# Fitting a nanobody around a helical tryptophan

A tryptophan sits on a helix of a Streptomyces aminoglycoside phosphotransferase, with a methionine and a tyrosine nearby and charged side chains beyond. This patch is our target, and the binder is a 122-residue nanobody.

Target sequence: MTDITIPEPVRDLLAAVLEAFDLPHPATIGGSEVHDRLLVTRVSHARIALRSLLDDNGTGMGPAWDAAYLRERLAEHPVTGYVTSDQAHAALDAGKTWAEAVTLPAGGGE

Starting nanobody: AVQLQASGGGFVQPGGSLRLSCAASGFTFSDYDMGWFRQAPGKEREFVSAIFSKTGNTYYADSVKGRFTISRDNSKNTVYLQMNSLRAEDTATYYCAADGYIPETDELLSYWGQGTQVTVSS

Predicted complex (target, then binder):
Amino acid sequence: MTDITIPEPVRDLLAAVLEAFDLPHPATIGGSEVHDRLLVTRVSHARIALRSLLDDNGTGMGPAWDAAYLRERLAEHPVTGYVTSDQAHAALDAGKTWAEAVTLPAGGGE
Amino acid sequence: AVQLQASGGGFVQPGGSLRLSCAASGFTFSDYDMGWFRQAPGKEREFVSAIFSKTGNTYYADSVKGRFTISRDNSKNTVYLQMNSLRAEDTATYYCAADGYIPETDELLSYWGQGTQVTVSS
């Protein structure tokens, strides 16, 4: 069995698609509604980027562009507001309950 | 009708500089992401650079990073590519392109310009 080599521009696009889906558990941002809105938005752009590559009839801009497009759209919808594992464990060490530890406000405001 | 007119190509010695321009019409320029691509004879078209309309962020192929600079002037409906420290391997036809997101159909709509030739030869 031989390994499949993925062209670098396609690998970059696939990495961006994985990043689009890679969100923490919804409990760590106060529930599934906020989480689901973020996920749907990021996935919608990942779908657009993949469709752009896969439906190309010779007029598309190619995988390097599609990767840059998707990364640009993901930067507009960043993964913020989630409680990290380290933050949760620090809260537990400080005496908070698990429920409190996974629902703490994350990061500073912007 | 949509038009993308690239210009500024020419002959230049290695180490020289050129500035490409791409004048756009027929769409709302400030809503479109812009890019430069190139194609040398016998090779596939390759990505060179992009500038995104909403953020102004820029992206470059590794082969041109540090030597090329993309910019845009929305008041002139024009995107530029400043090419410094040119090398023989930069010889290609350079194309500008525009890409816009159509929310109603959830699709990207791309437009391509005519190419401008850049030849780097000693």

Every structure and outcome here is a computed prediction, plausible but unverified by measurement. Numbering runs sequentially along each chain, not by an antibody scheme, and mutated residues always belong to the binder.

At the start, the binder's framework residues Phe37 and Phe47 rest against that tryptophan, target Trp65. Of the three binding loops, CDR1 pairs with target Arg73, CDR2 gathers around target Glu72, and CDR3 stretches from target Met61 to Arg47.

## The tryptophan and its acidic rim

Q: Do p.Thr55Lys in CDR2 and p.Ser110Thr in CDR3 bring stronger predicted binding than the starting design has?

A: Yes, stronger binding is predicted, and this variant becomes the current lead. Position 55 trades a hydrogen bond to target Glu72 for contact with Glu76, a reasonable neighbour for a long, positive side chain. Thr110 settles against target Met61, which serine only grazes. Either mutation could be responsible.

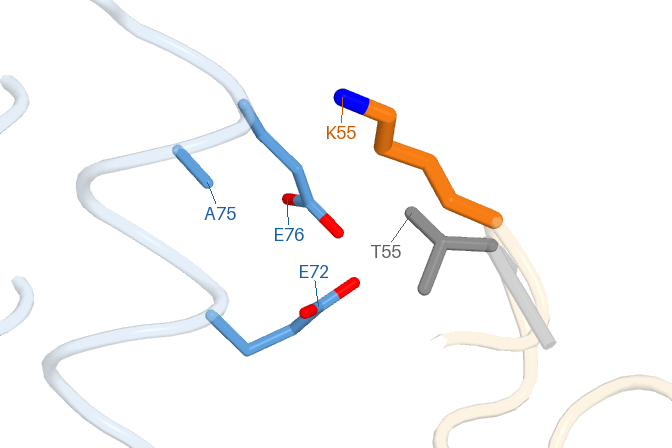
The p.Thr55Lys mutation beside target Glu72, Ala75 and Glu76, with the old side chain gray, the new one orange and target residues blue. Throughout, dashed lines are the polar contacts of just the one model drawn; some don't hold up in repeat predictions, and the text doesn't count them.

Q: Is the variant with p.Asp99Trp and p.Tyr101Pro, both in CDR3, a better predicted binder than the current lead?

A: Yes, it is the better binder in the model, and both mutations carry forward. Asp99 lies against target Met61 and Trp65, while Trp99 spans Trp65 and Tyr69. A broad ring plausibly suits this aromatic surface better than a carboxylate does. Position 101 moves from target Ile48 to His45 and may share the credit.

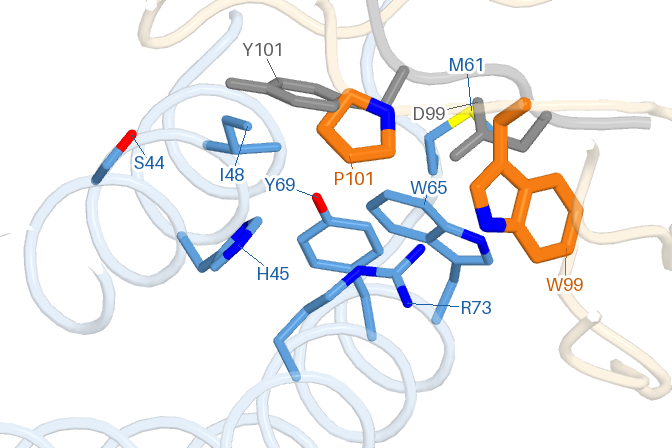
The p.Asp99Trp and p.Tyr101Pro mutations among target His45, Ile48, Met61, Trp65 and Tyr69.

Q: Do p.Asp33Ser in CDR1 and p.Tyr59Phe in CDR2 tighten or loosen the modelled complex?

A: They loosen it greatly, and the nanobody can no longer be placed reliably. In the lead, Asp33 forms a salt bridge with target Arg73, and Tyr59 hydrogen-bonds to target Glu72. Serine lacks the charge and phenylalanine the hydroxyl, so either loss may matter.

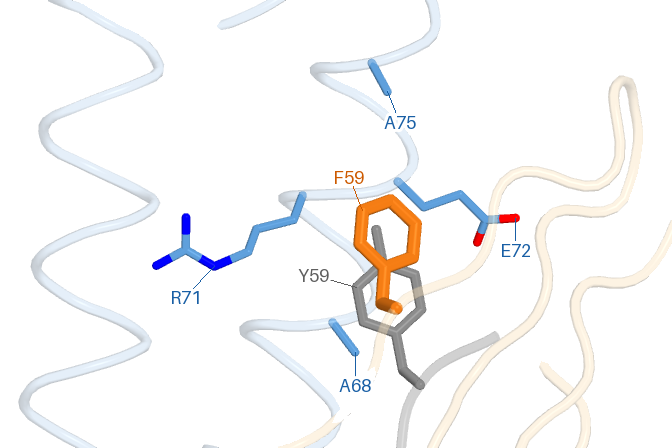
The p.Tyr59Phe mutation near target Ala68, Arg71 and Glu72.

Q: How does the variant with p.Lys55Thr and p.Trp99Glu compare with the current lead in predicted affinity?

A: It falls far short. Thr55 leaves target Glu76 and recovers its hydrogen bond to Glu72. Glu99 touches target Met61 and hydrogen-bonds to Trp65, but misses Tyr69. The new polar bonds seem a poor exchange for the ring's packing.

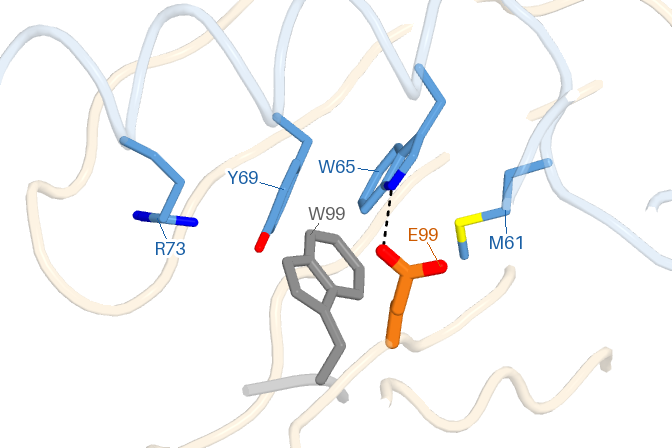
The p.Trp99Glu mutation with target Met61, Trp65 and Tyr69.

Q: Do p.Trp99Leu and p.Pro101Thr strengthen predicted binding over the lead?

A: No, predicted binding weakens sharply. Leu99 meets target Met61 and Trp65 without reaching Tyr69, while Thr101 leaves target His45 for Ile48 and Tyr69. Binder Phe52 also loses touch with target Arg73. Being hydrophobic may not be enough at position 99, though losing proline's stiffness could also hurt.

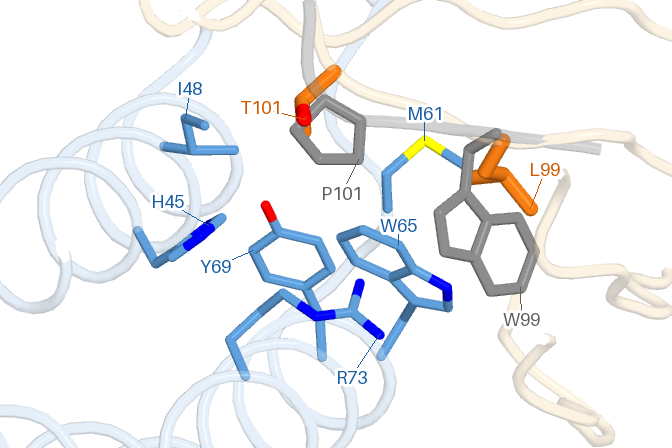
The p.Trp99Leu and p.Pro101Thr mutations among target His45, Ile48, Trp65 and Tyr69.

Q: Is a variant combining p.Lys55Thr, p.Trp99Glu, p.Pro101Tyr and p.Thr110Ser expected to bind better than the lead?

A: No, it is a poorer predicted binder. This is the starting sequence with glutamate at 99, which again bonds to target Trp65 and misses Tyr69. Thr55 returns to target Glu72, and Ser110 only brushes target Met61. Tyr101 covers target His45 and Ile48, apparently without making up the difference.

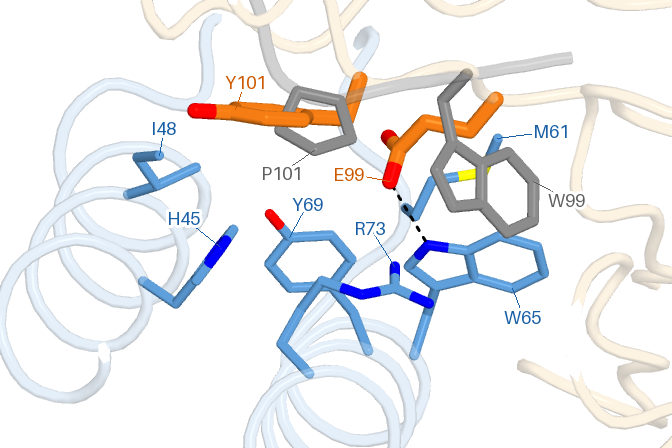
The p.Trp99Glu and p.Pro101Tyr mutations beside target His45, Ile48, Trp65 and Tyr69.

## Around target Arg73 and Glu76

Q: In the model, do p.Asp33Tyr and p.Lys55Leu tighten or loosen the complex?

A: They loosen it severely, leaving no trustworthy arrangement to inspect. The lead sets Asp33 against target Arg73 and Lys55 against target Glu76, each facing an opposite charge. Neutral replacements remove that match, which may explain the drop.

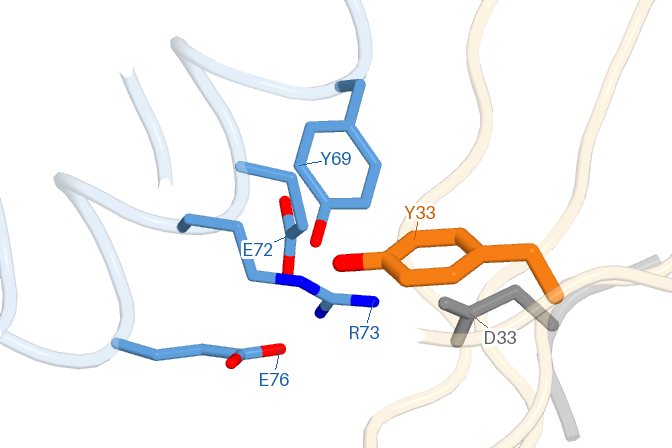
The p.Asp33Tyr mutation, laid onto the earlier design's pose, near target Tyr69, Glu72, Arg73 and Glu76.

Q: Where do p.Asp33Glu and p.Lys55Ala leave predicted affinity relative to the lead?

A: It falls short. Glu33 keeps the salt bridge to target Arg73, but the longer side chain brings its negative charge close to target Glu76. Ala55 gives up Glu76 and only skims target Glu72. Repulsion, the missing lysine or both could be at work.

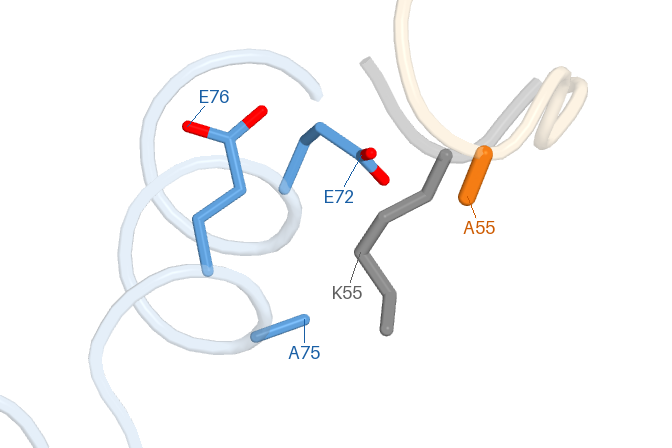
The p.Lys55Ala mutation beside target Glu72, Ala75 and Glu76.

## Along CDR3

Q: Do p.Thr105Ser and p.Thr110Val bring stronger predicted binding?

A: No, predicted binding roughly matches the lead, which stays in place. Ser105 loses the backbone hydrogen bond that Thr105 makes to target Ser44, while Val110 rests on target Met61 as threonine does. That bond and the hydroxyl at 110 both look dispensable.

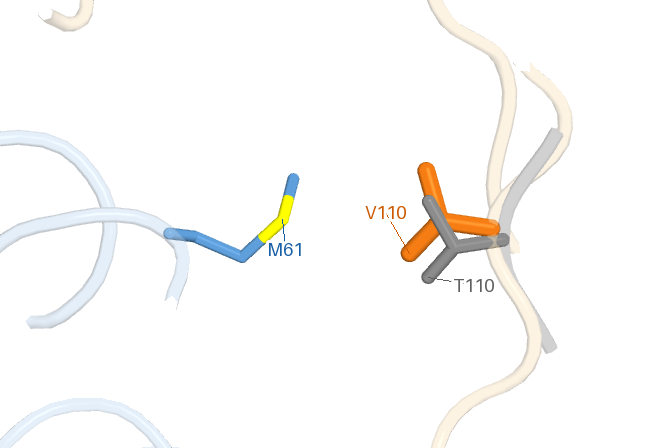
The p.Thr110Val mutation next to target Met61.

Q: Do p.Trp99Tyr, p.Pro101Tyr, p.Glu104Ser and p.Leu108Phe make a better predicted binder than the lead?

A: No, they make a poorer one. Tyr99 hydrogen-bonds to target Trp65 and touches Met61, but lacks the Tyr69 contact despite being aromatic. Tyr101 adds target Ile48, Phe108 keeps leucine's partners, and position 104 has no stable contact either way. Binder Asp106 also loses contacts with target Ser44, Arg47 and Arg51, so the cost may be spread along the loop.

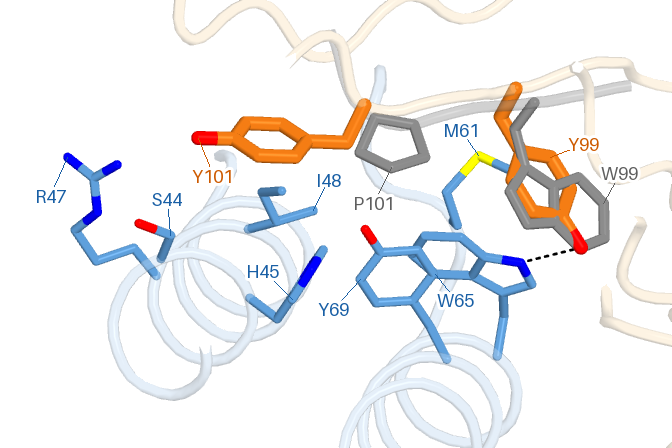
The p.Trp99Tyr and p.Pro101Tyr mutations among target His45, Ile48, Met61, Trp65 and Tyr69.

Q: Do p.Gly100Lys, p.Pro103Leu, p.Asp106Glu and p.Leu109Ile tighten or loosen the computed complex?

A: They tighten it, and all four enter the current lead. Leu103 reaches target His45, whereas proline has no lasting contact. Glu106 preserves aspartate's hydrogen bond to target Ser44 and salt bridge to Arg47, but drops a backbone bond to Arg51. Binder Pro101 gains contact with target Arg73. Positions 100 and 109 have no consistent partner before or after, so any contribution from them is probably indirect.

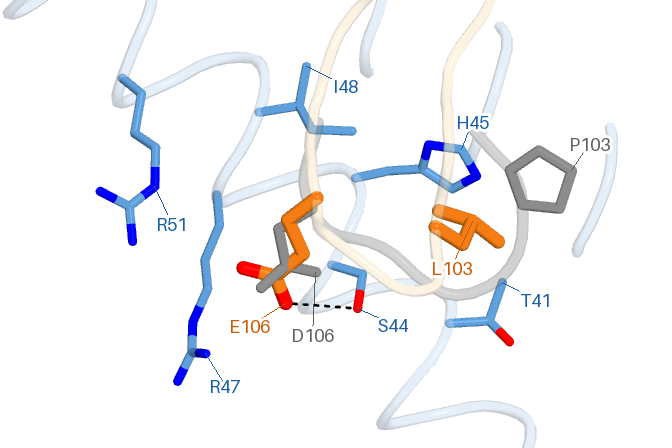
The p.Asp106Glu and p.Pro103Leu mutations along target Ser44, His45, Arg47 and Arg51.

Q: How does a variant with p.Asp33Gln and p.Trp99Phe compare with this new lead in expected affinity?

A: It falls far below it. Neutral Gln33 has only a glancing contact with target Arg73 in place of the salt bridge. Trp99 in this lead spans target Met61, Trp65 and Tyr69, and the smaller phenylalanine lets go of Tyr69. The two losses cannot be weighed separately.

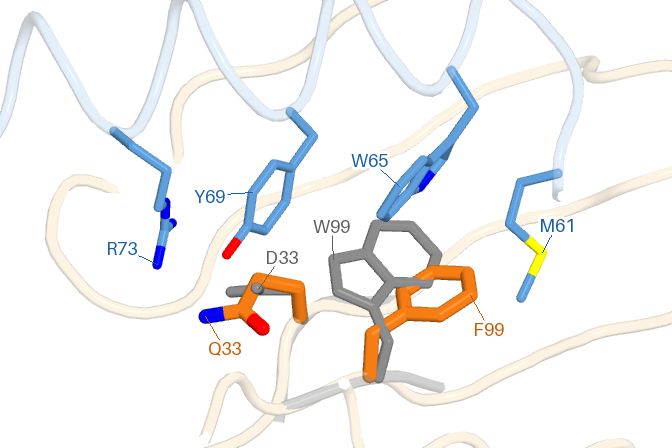
The p.Trp99Phe and p.Asp33Gln mutations with target Met61, Trp65, Tyr69 and Arg73.

## CDR2 and CDR3 across the helices

Q: Do p.Tyr59Trp and p.Trp99Glu strengthen binding in the model?

A: No, modelled binding weakens. Trp59 lies against target Ala68 and Arg71 but forfeits tyrosine's hydrogen bonds to Glu72. Glu99 once more trades target Tyr69 for a bond to Trp65. Both exchanges plausibly carry a cost.

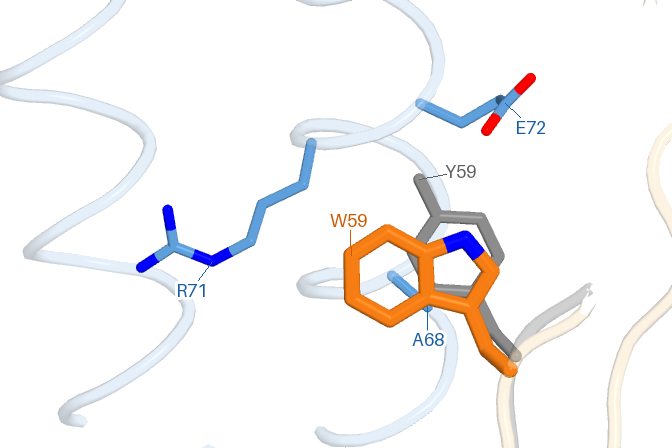
The p.Tyr59Trp mutation near target Ala68, Arg71 and Glu72.

Q: Is the variant with p.Lys55Thr, p.Leu103Pro, p.Glu106Gly and p.Thr110Val a better predicted binder than the lead?

A: No, they are about on par, and the lead is kept. Gly106 loses the links to target Ser44 and Arg47, but backbone hydrogen bonds appear from binder Pro103 to target Arg47 and from binder Thr105 and Gly106 to target Arg51. These may compensate. Thr55 swaps a bond to the backbone of target Ala75 for one to Glu72, while Pro103 and Val110 keep target His45 and Met61, respectively.

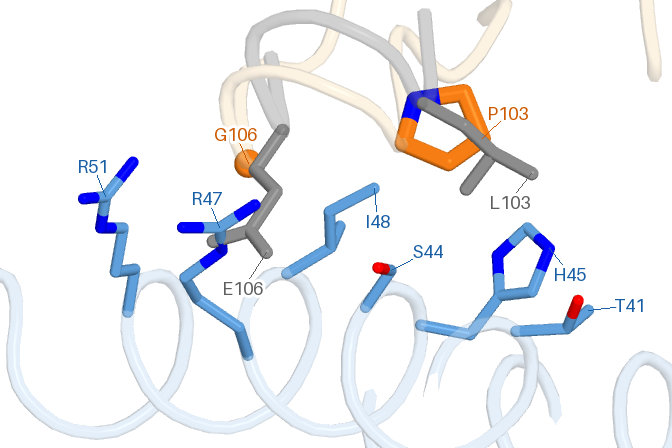
The p.Glu106Gly and p.Leu103Pro mutations along target Ser44, His45, Arg47 and Arg51.

Q: Do p.Phe52Leu in CDR2 and p.Leu108Glu in CDR3 tighten or loosen the predicted complex?

A: They loosen it drastically, and the model finds no convincing fit. In the lead, Phe52 lies across target Tyr69, Glu72 and Arg73, and Leu108 nestles among target Ile48, Trp65 and Tyr69. Burying a charge in that oily cluster is probably costly, and leucine at 52 may cover less than the ring does.

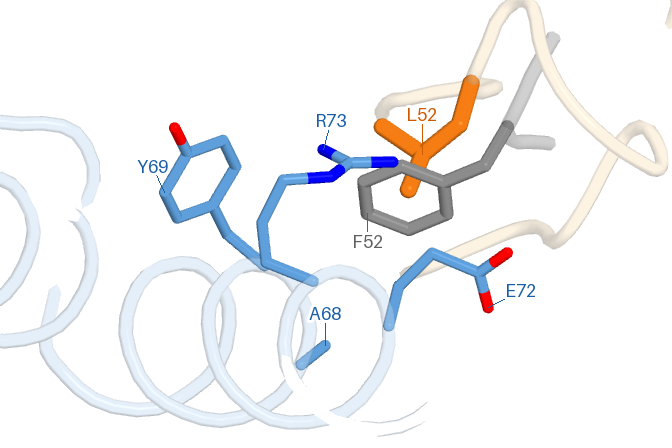
The p.Phe52Leu mutation beside target Ala68, Tyr69, Glu72 and Arg73.

Q: With just p.Lys55Thr and p.Glu106Gly, how does computed affinity compare with the lead's?

A: It matches closely, so the lead stands. Thr55 again bonds to target Glu72 instead of Ala75 and still touches Glu76. Gly106 exchanges target Ser44 and Arg47 for a backbone bond to Arg51. Both positions appear to have alternatives, although opposing effects could be cancelling.

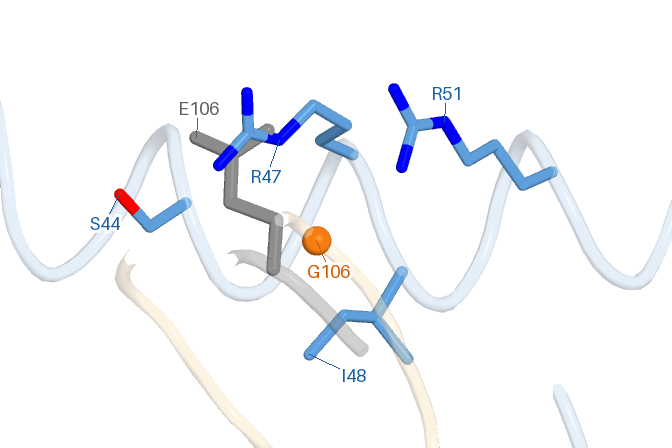
The p.Glu106Gly mutation near target Ser44, Arg47, Ile48 and Arg51.

Q: Do p.Asp33Trp and p.Phe52Lys bring stronger predicted binding than the lead has?

A: No, predicted binding is much weaker. Trp33 reaches target Trp65 but abandons the salt bridge to Arg73. Lys52 forms salt bridges with target Glu72 and Glu76, yet gives up the ring's packing and sits near the positive Arg73. That arginine loses its partner and gains a like charge, which may outweigh the new pairings.

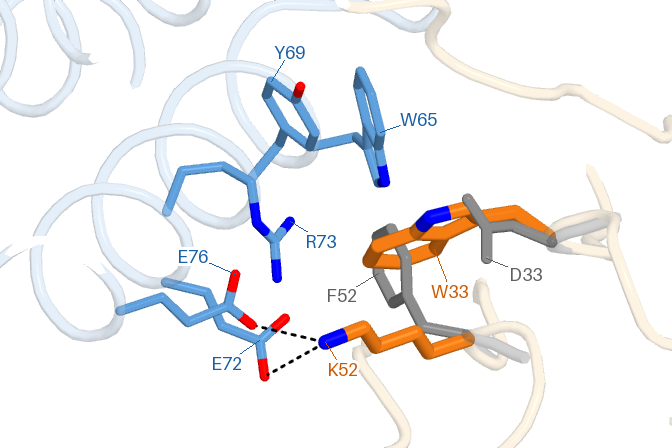
The p.Phe52Lys and p.Asp33Trp mutations, with the old binder laid onto the new pose, among target Trp65, Glu72, Arg73 and Glu76.

## The whole interface

The best design overall carries p.Thr55Lys, p.Asp99Trp, p.Gly100Lys, p.Tyr101Pro, p.Pro103Leu, p.Asp106Glu, p.Leu109Ile and p.Ser110Thr. It is predicted to bind far better than the starting nanobody, and its interface is modelled with confidence.

Final nanobody: AVQLQASGGGFVQPGGSLRLSCAASGFTFSDYDMGWFRQAPGKEREFVSAIFSKKGNTYYADSVKGRFTISRDNSKNTVYLQMNSLRAEDTATYYCAAWKPILETEELITYWGQGTQVTVSS

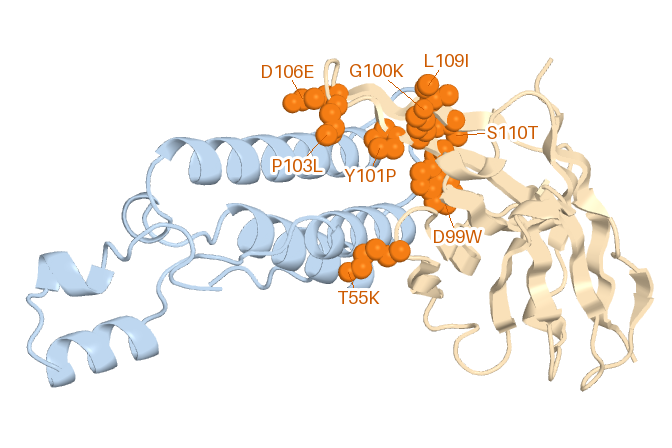
The whole final complex, with the target pale blue, the binder pale orange and side chains that differ from the start as orange spheres.

The predictions favor a hydrophobic cover over target Met61, Trp65 and Tyr69, supplied by binder Trp99 and Leu108 with framework Phe37, Phe47 and Trp112. Of the residues tried at 99, only tryptophan reaches Tyr69. Beside this core, they favor a short acid at binder position 33 for target Arg73, phenylalanine at 52, and tyrosine at 59 to hydrogen-bond with target Glu72. Because mutations always arrive in groups, each preference is an inference.

The binder's edges look more forgiving. In the combinations tried, the model accepts lysine or threonine at 55, leucine or proline at 103, glutamate or glycine at 106, and threonine or valine at 110. It disfavors variants that replace Asp33, shrink Trp99, remove the hydroxyl at 59, or put a charge at 52, 99 or 108, even when a new hydrogen bond or salt bridge comes with the change.